# Mutations in an antibody Fv directed at a helix-turn-helix regulator

The target is a helix-turn-helix transcriptional regulator from Caulobacteraceae.

Target sequence: MKEHDKESTPNRLDVALGLRIRQRRKSLGVSQTALADAIGLTFQQIQKYERGFNRVSFSRLVDIAHALDCRVVDLIGDLDDASIPSPLFRQNTAHLRESGAPELLAAYSAAPPALRRVILKLVLEIAKDQQARQSDEDLAGEDERIAS

Starting Fv, with heavy (H:) and light (L:) chains each numbered sequentially: VH: DVQLQESGPSLVKPSQTLSLTCSVTGDSIIYINWSWIRKFPGNRLEYMGYVNMHGESKYNPSLKSRISITRDTSKNQYYLDLNSVTTEDTATYYCANMMRRYWGQGTLVTVSA VL: DIVLTQSPATLSVTPGNSVSLSCRASQSVEDDLHWYQQKSHESPRLLIKFASQSASGIPSRFSGSGSGTDFTLSINSVETEDFGMYFCQQDHREPITFGGGTKLEIK

All structures here are predictions, and every effect on binding is computed from them rather than measured.

## Design 1

L:Asp31Tyr, L:Asp32Gly and L:Glu94Gly remove three acidic side chains. L:Asp31 forms a salt bridge with target Lys26, L:Asp32 grazes target Ser31, and L:Glu94 lies against the like-charged target Asp37.

The predicted consequence is weakened binding, and the starting design is kept. L:Tyr31 and L:Gly32 make no stable contact, and L:Gly94 only brushes target Thr33. Two new glycines may loosen the loops enough to outweigh any relief of charge repulsion.

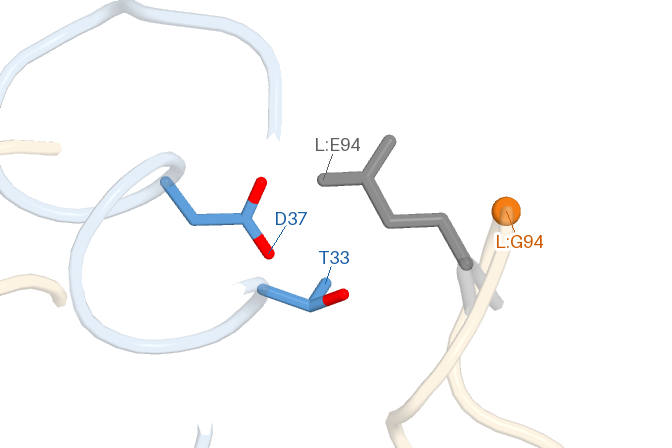
L:Glu94Gly beside target Thr33 and Asp37, with the old side chain in gray, the new residue in orange and the target in blue. Each close-up shows one of several predicted models, with close polar atoms joined by dashes; only those that persist from model to model count as bonds in the text.

## Design 2

H:Ile32Val, H:Arg101Lys and L:Arg93Lys are all conservative mutations. H:Ile32 rests on target Ala67, H:Arg101 hydrogen-bonds to the backbone of target Gly29, and L:Arg93 lies against target Phe43.

With these mutations, predicted binding deteriorates versus the best design so far, and none is retained. The heavy-chain replacements keep their contacts, but L:Lys93 leaves Phe43. Lysine lacks the flat guanidinium group that suits an aromatic ring, which may contribute to the decline.

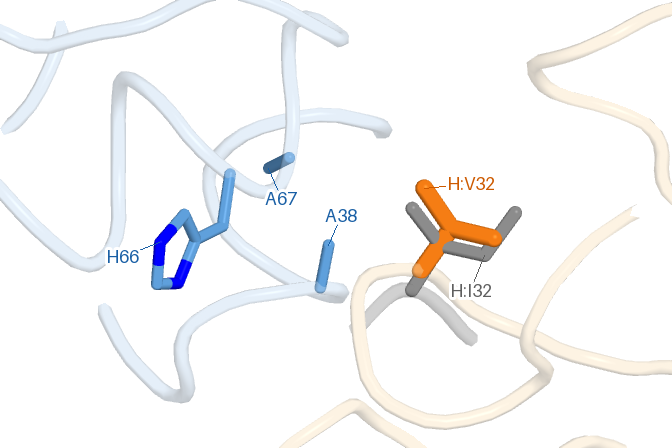
H:Ile32Val with target Ala38, His66 and Ala67.

## Design 3

H:Asn52Ala and H:Arg100Thr alter residues that hydrogen-bond to the target backbone, H:Asn52 at Asp37 and H:Arg100 at Ala67. H:Asn52 also touches target Ala38.

The computed verdict on this variant is a severely impaired binder, and it is dropped. The antibody cannot be placed reliably, so its new contacts are unknown. The shorter side chains probably cannot reach the same backbone groups.

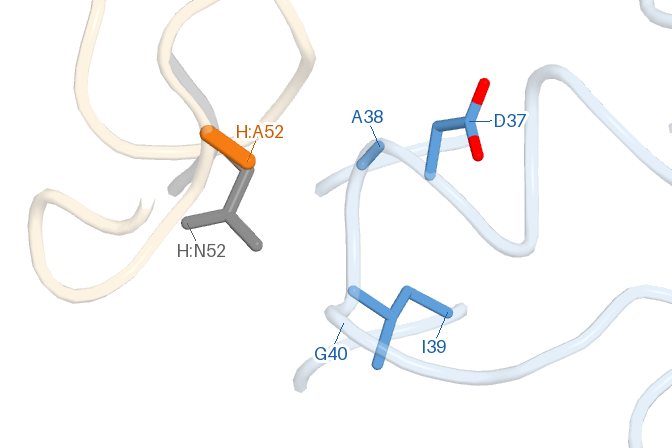
H:Asn52Ala overlaid on the earlier design's pose, with target Asp37, Ala38, Ile39 and Gly40.

## Design 4

H:Met53Leu is paired with L:His92Asn. In CDR-H2, H:Met53 shares a backbone hydrogen bond with target Ala38 and sits against target Ile39, Asp63 and Ala67. The L:His92 backbone bonds to target Thr33.

The pair is expected to weaken the complex greatly and is discarded. Both hydrogen bonds persist, but H:Leu53 misses Ala67 and neighbouring H:His54 slips off Ile39. These modest changes do not explain so large a decline.

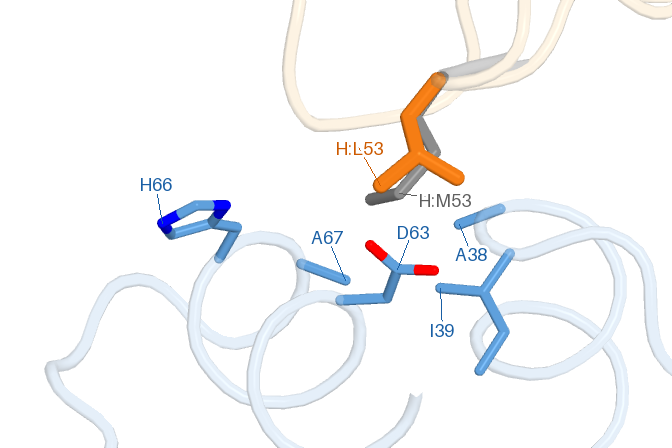
H:Met53Leu among target Ala38, Ile39, Asp63 and Ala67.

## Design 5

H:Met53Ile replaces the same methionine, which spans target Ile39, Asp63 and Ala67. H:Arg100Pro replaces the CDR-H3 arginine bonded to the Ala67 backbone.

According to the model, these mutations likely diminish binding sharply, and neither is kept. No dependable arrangement of the complex emerges. Proline removes arginine's hydrogen-bond donors and may distort the loop, although its effect cannot be separated from that of isoleucine.

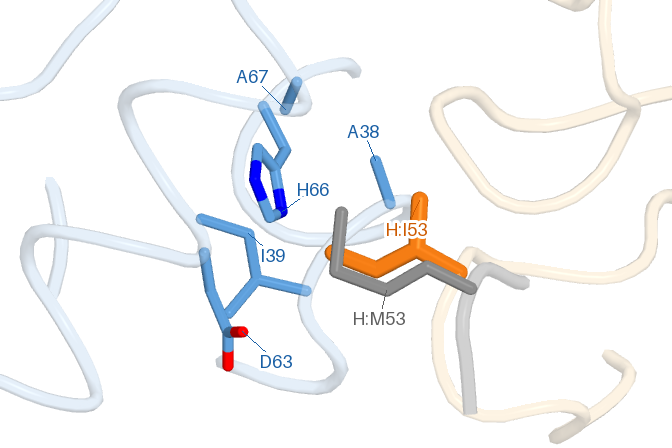
H:Met53Ile superimposed on the earlier design's pose, near target Ile39, Asp63 and Ala67.

## Design 6

H:Asn33Lys and L:Asp32His change the first CDR of each chain. H:Asn33 contacts target Ala38, while L:Asp32 only skims target Ser31.

The verdict is reduced predicted binding, so the starting design stands. H:Lys33 extends across target Ala34, Asp37 and Ala38 and forms a salt bridge with Asp37, and L:His32 settles against Ser31. However, the L:Asp91 backbone loses its bond to Ser31 and L:Phe50 leaves target Lys26, suggesting that the new contacts come at the expense of the light chain's fit.

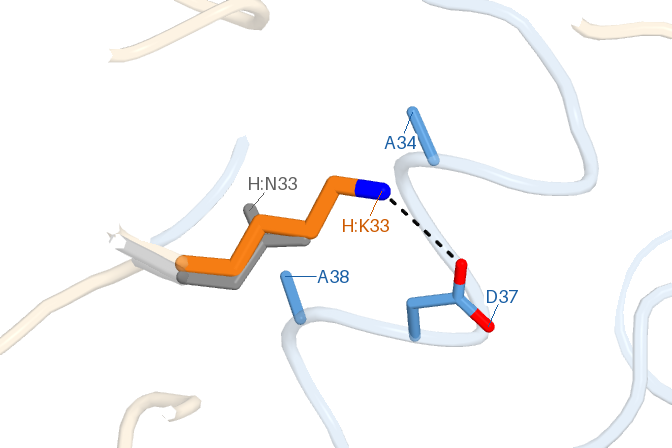
H:Asn33Lys with target Ala34, Asp37 and Ala38.

## Design 7

H:Tyr31Ile and L:Arg93Leu introduce aliphatic side chains where H:Tyr31 meets target His66 and L:Arg93 meets target Phe43.

The modelled consequence is weaker binding, and the pair is set aside. Both new residues keep those contacts. Elsewhere, H:Asn52 loses its bond to the target Asp37 backbone, and L:Asp31 and L:Phe50 disengage from target Lys26. The cost may be indirect and cannot be assigned to either mutation.

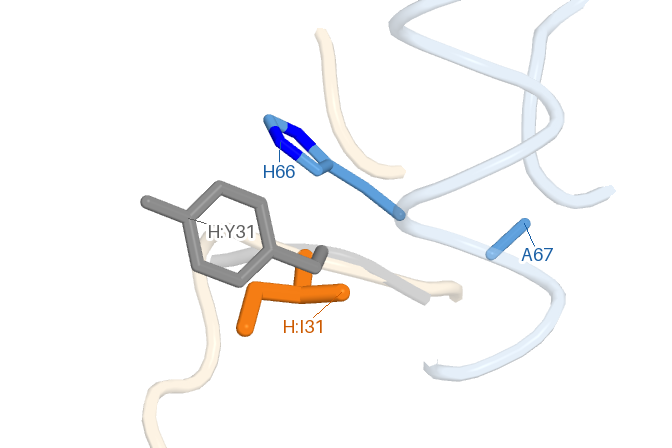
H:Tyr31Ile beside target His66 and Ala67.

## Design 8

H:Tyr31Ser removes the ring lying against target His66. L:Asp91Ser shortens a CDR-L3 residue that hydrogen-bonds to target Ser31 through both backbone and side chain.

With the two serines, computed binding falls far below that of the best design so far, and both are rejected. The complex is too uncertain for contacts to be read. Serine may be too small to replace the interactions lost at one or both sites.

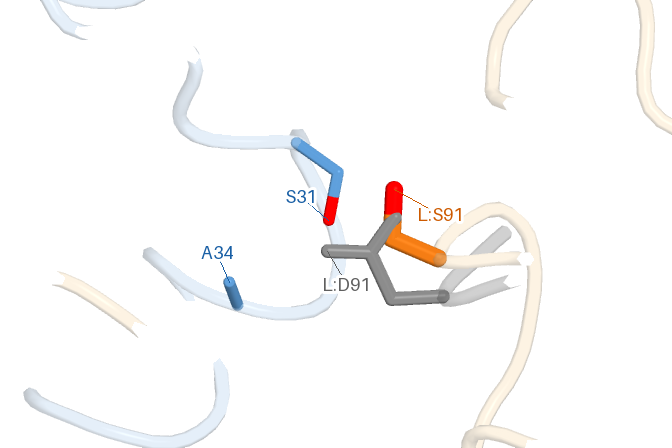
L:Asp91Ser overlaid on the earlier design's pose, with target Ser31 and Ala34.

## Design 9

H:Tyr31Arg and L:Asp32Ala make the antibody more positive. The tyrosine contacts target His66, and the aspartate has only marginal contact with target Ser31.

This variant is predicted to be a roughly equivalent binder and is not adopted. H:Arg31 exchanges His66 for a salt bridge with target Asp69, while L:Ala32 stays peripheral. H:Arg100 gains contacts with His66 and Asp69, and L:Lys49 bonds to the target Ser27 backbone. These gains may simply balance the loss of the ring.

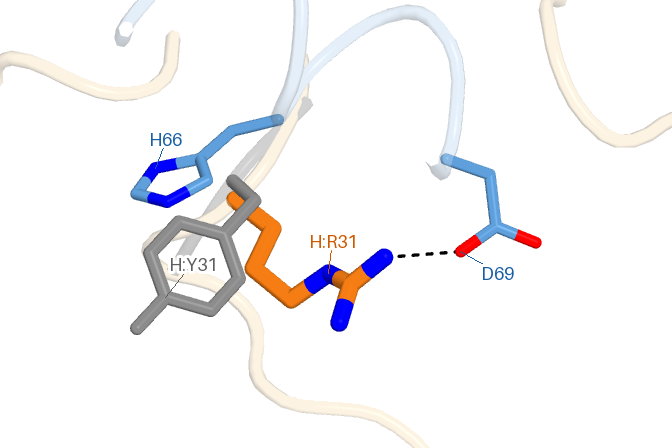
H:Tyr31Arg with target His66 and Asp69.

## Design 10

This design combines H:Tyr50Asn, H:Met53Val and L:Asp91Tyr. H:Tyr50 touches and hydrogen-bonds to target Asp37, H:Met53 reaches target Ile39, Asp63 and Ala67, and L:Asp91 bonds to target Ser31.

The combination is expected to leave the complex about as stable as before, and it is not carried forward. H:Asn50 largely withdraws from Asp37, and H:Val53 contacts only target Ala38 and Ile39. L:Tyr91 keeps the backbone bond to Ser31, covers target Thr33 and Ala34, and hydrogen-bonds to Asp37, which also gains a salt bridge from H:Lys58. These new partners plausibly compensate for the smaller heavy-chain residues.

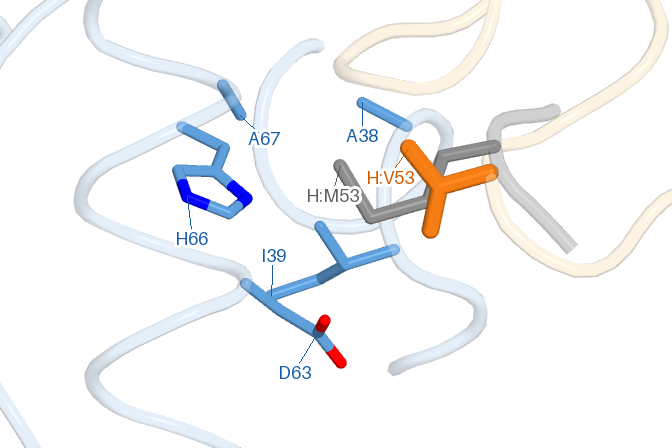
H:Met53Val among target Ala38, Ile39, Asp63 and Ala67.

## Design 11

H:Met53Leu now accompanies L:Arg93Gln. The methionine lies against target Ile39, Asp63 and Ala67, and the arginine against target Phe43.

The model indicates that the pair likely diminishes binding severely, so it is dropped. H:Leu53 again misses Ala67, and L:Gln93 leaves Phe43 and merely grazes target Thr33. Both designs containing H:Leu53 fare very poorly, which suggests that leucine's shape is ill suited here, though neither isolates it.

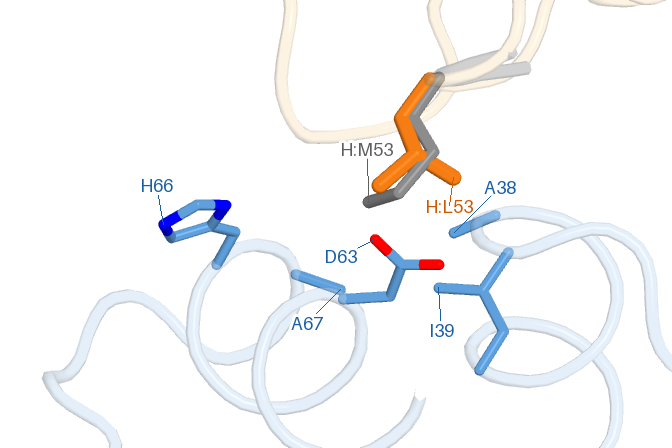
H:Met53Leu with target Ile39, Asp63, His66 and Ala67.

## Design 12

The mutations are H:Tyr50Arg, H:Glu56Gln and H:Met99Tyr. H:Tyr50 bonds to target Asp37, H:Glu56 brushes target Gly40, and H:Met99 occupies a nonpolar patch formed by target Val30, Ala38 and Ala67.

The computed verdict is reduced binding, and none is kept. H:Arg50 forms a salt bridge with Asp37, and H:Gln56 remains marginal. H:Tyr99 additionally reaches target Ala34 and Leu35 and bonds to the Ala67 backbone, while H:Arg100 loses its own bond there. The bulky ring may displace neighbouring interactions as it makes its own.

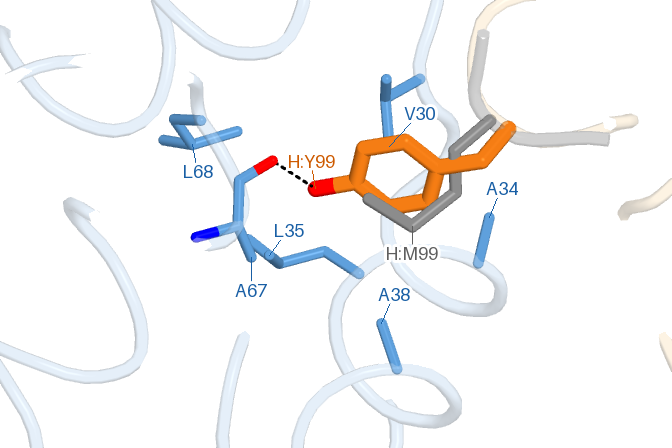
H:Met99Tyr among target Val30, Ala34, Leu35, Ala38 and Ala67.

## Design 13

H:Ile32Leu, H:Asn33Tyr and L:Arg93Asp replace residues that contact target Ala67, Ala38 and Phe43, respectively.

The predicted consequence is weakened binding, and the starting design remains in place. H:Leu32 keeps Ala67 and H:Tyr33 spreads over target Ala34, Asp37 and Ala38, but L:Asp93 has no lasting contact. A short carboxylate is a poor partner for Phe43, and the result fits the declines seen in the other designs lacking L:Arg93.

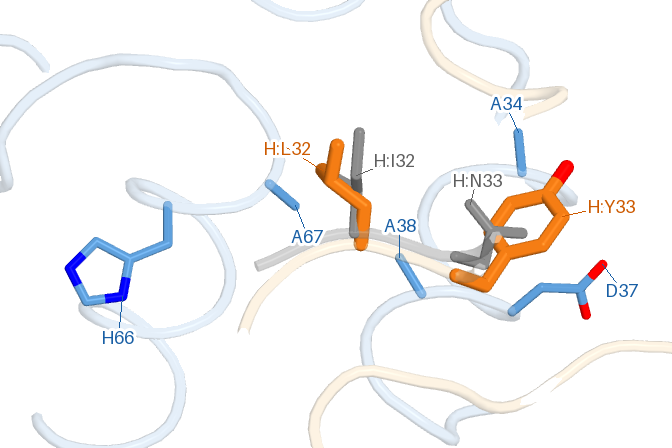
H:Asn33Tyr and H:Ile32Leu with target Ala34, Asp37, Ala38 and Ala67.

## Design 14

H:Ile32Gly removes the side chain resting on target Ala67. L:Glu94Arg reverses the charge of the residue next to target Asp37.

With this pair, predicted binding improves over the best design so far, and both mutations are carried forward. L:Arg94 forms a salt bridge with Asp37. H:Gly32 only skims target Ala38, and H:Met53 shifts from Ala67 onto Ala38. H:Arg100 also meets target Asp69, and L:Lys49 bonds to the target Ser27 backbone. Turning repulsion into attraction is the likeliest explanation, although the glycine may contribute.

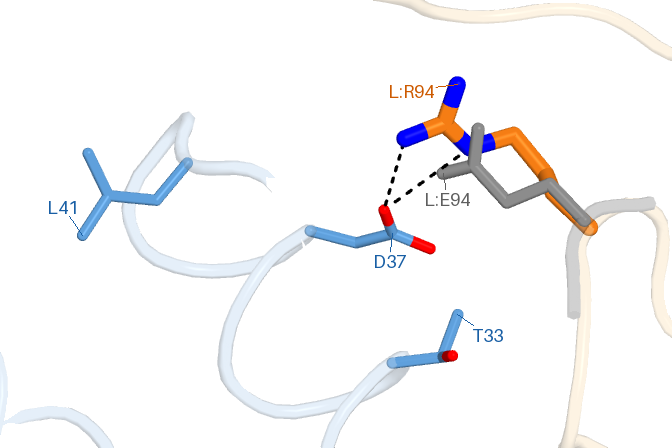
L:Glu94Arg with target Thr33, Asp37 and Leu41.

## Design 15

H:Asn33Ile, H:Met99Leu and L:His34Asp are added to design 14. H:Asn33 touches target Ala38, H:Met99 covers target Val30, Ala38 and Ala67, and L:His34 just reaches target Gly29.

The variant is predicted to be an improved binder and becomes the best design so far. H:Ile33 spans target Ala34, Asp37 and Ala38, H:Leu99 contacts Val30, Ala34 and Ala67, and L:Asp34 makes no stable contact. L:Lys49 moves its bond to the target Leu28 backbone, while L:Gln53 and H:His54 bond to the target backbone at Lys26 and Ile39, respectively. These bonds and better nonpolar coverage around Ala34 may outweigh the loss of the salt bridge between L:Asp31 and Lys26.

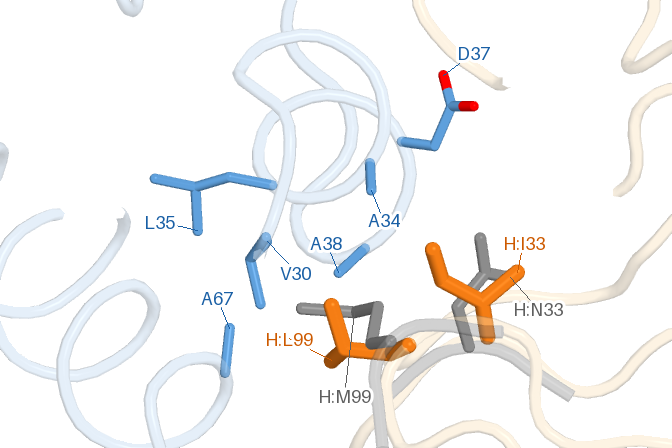
H:Met99Leu and H:Asn33Ile with target Val30, Ala34, Asp37, Ala38 and Ala67.

## Design 16

H:Tyr31Ile and H:Ile33Leu are made in design 15. There, H:Tyr31 lies against target His66, and H:Ile33 against target Ala34, Asp37 and Ala38.

The pair is expected to strengthen the complex and is retained. Both positions keep their partners, and H:Leu99 now reaches Ala38. H:His54 loses its bond to the target Ile39 backbone, and H:Arg100 loses a salt bridge with target Asp69. A closer nonpolar fit around Ala38 is possible, but the contacts do not clearly explain the gain.

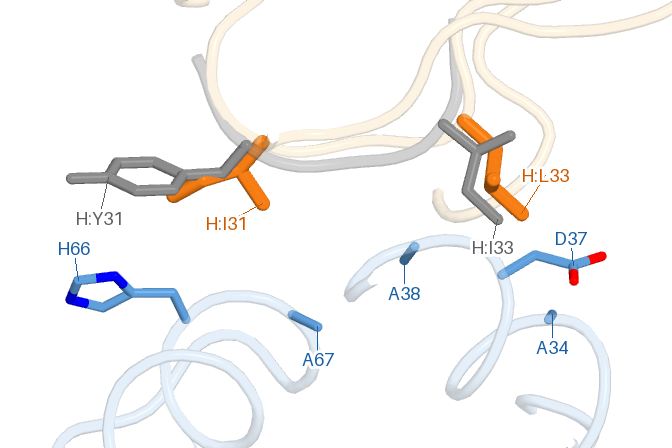
H:Ile33Leu and H:Tyr31Ile with target Ala34, Asp37, Ala38 and His66.

## Final design and target preferences

Design 16 is the best overall, with a confidently modelled interface and far better predicted binding than the start. It carries H:Tyr31Ile, H:Ile32Gly, H:Asn33Leu, H:Met99Leu, L:His34Asp and L:Glu94Arg.

Final sequence: VH: DVQLQESGPSLVKPSQTLSLTCSVTGDSIIIGLWSWIRKFPGNRLEYMGYVNMHGESKYNPSLKSRISITRDTSKNQYYLDLNSVTTEDTATYYCANMLRRYWGQGTLVTVSA VL: DIVLTQSPATLSVTPGNSVSLSCRASQSVEDDLDWYQQKSHESPRLLIKFASQSASGIPSRFSGSGSGTDFTLSINSVETEDFGMYFCQQDHRRPITFGGGTKLEIK

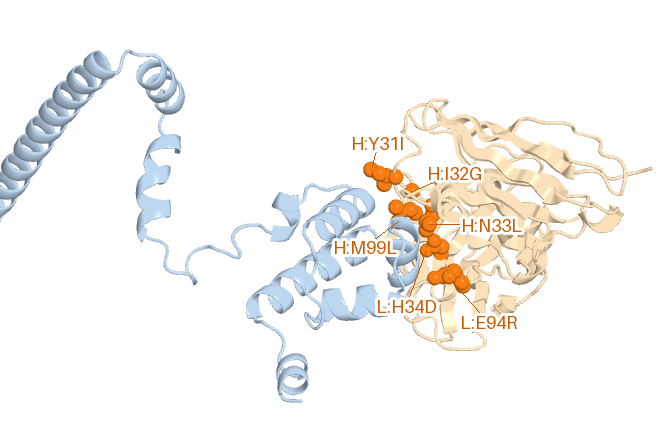
The whole final complex, with the target in pale blue, the antibody in pale orange and side chains that differ from the start as orange spheres.

Because every design changes several residues, preferences at single positions are inferences. The predictions favor medium-sized aliphatic side chains at H:33 and H:99, covering the nonpolar surface of target Val30, Ala34, Ala38 and Ala67. They also favor a positive residue at L:94 opposite target Asp37, supported by hydrogen bonds from H:Tyr50 and H:Asn52.

Around this core, the favored designs keep H:Met53 and H:His54 against target Ile39 and Asp63, L:Arg93 on target Phe43, L:Asp91 bonded to target Ser31, and H:Arg100 and H:Arg101 bonded to the target backbone. H:31 can meet target His66 with either tyrosine or isoleucine, and H:32 needs no side chain in this setting.

The predictions argue against an acid at L:94, leucine at H:53 and replacement of L:Arg93 or H:Arg100. Designs that shrink H:Asn52 to alanine or L:Asp91 to serine also fare badly. Lysine or tyrosine at H:33 and tyrosine at H:99 add contacts yet appear only in designs with weaker predicted binding, so this surface seems to reward a close fit more than extra bulk.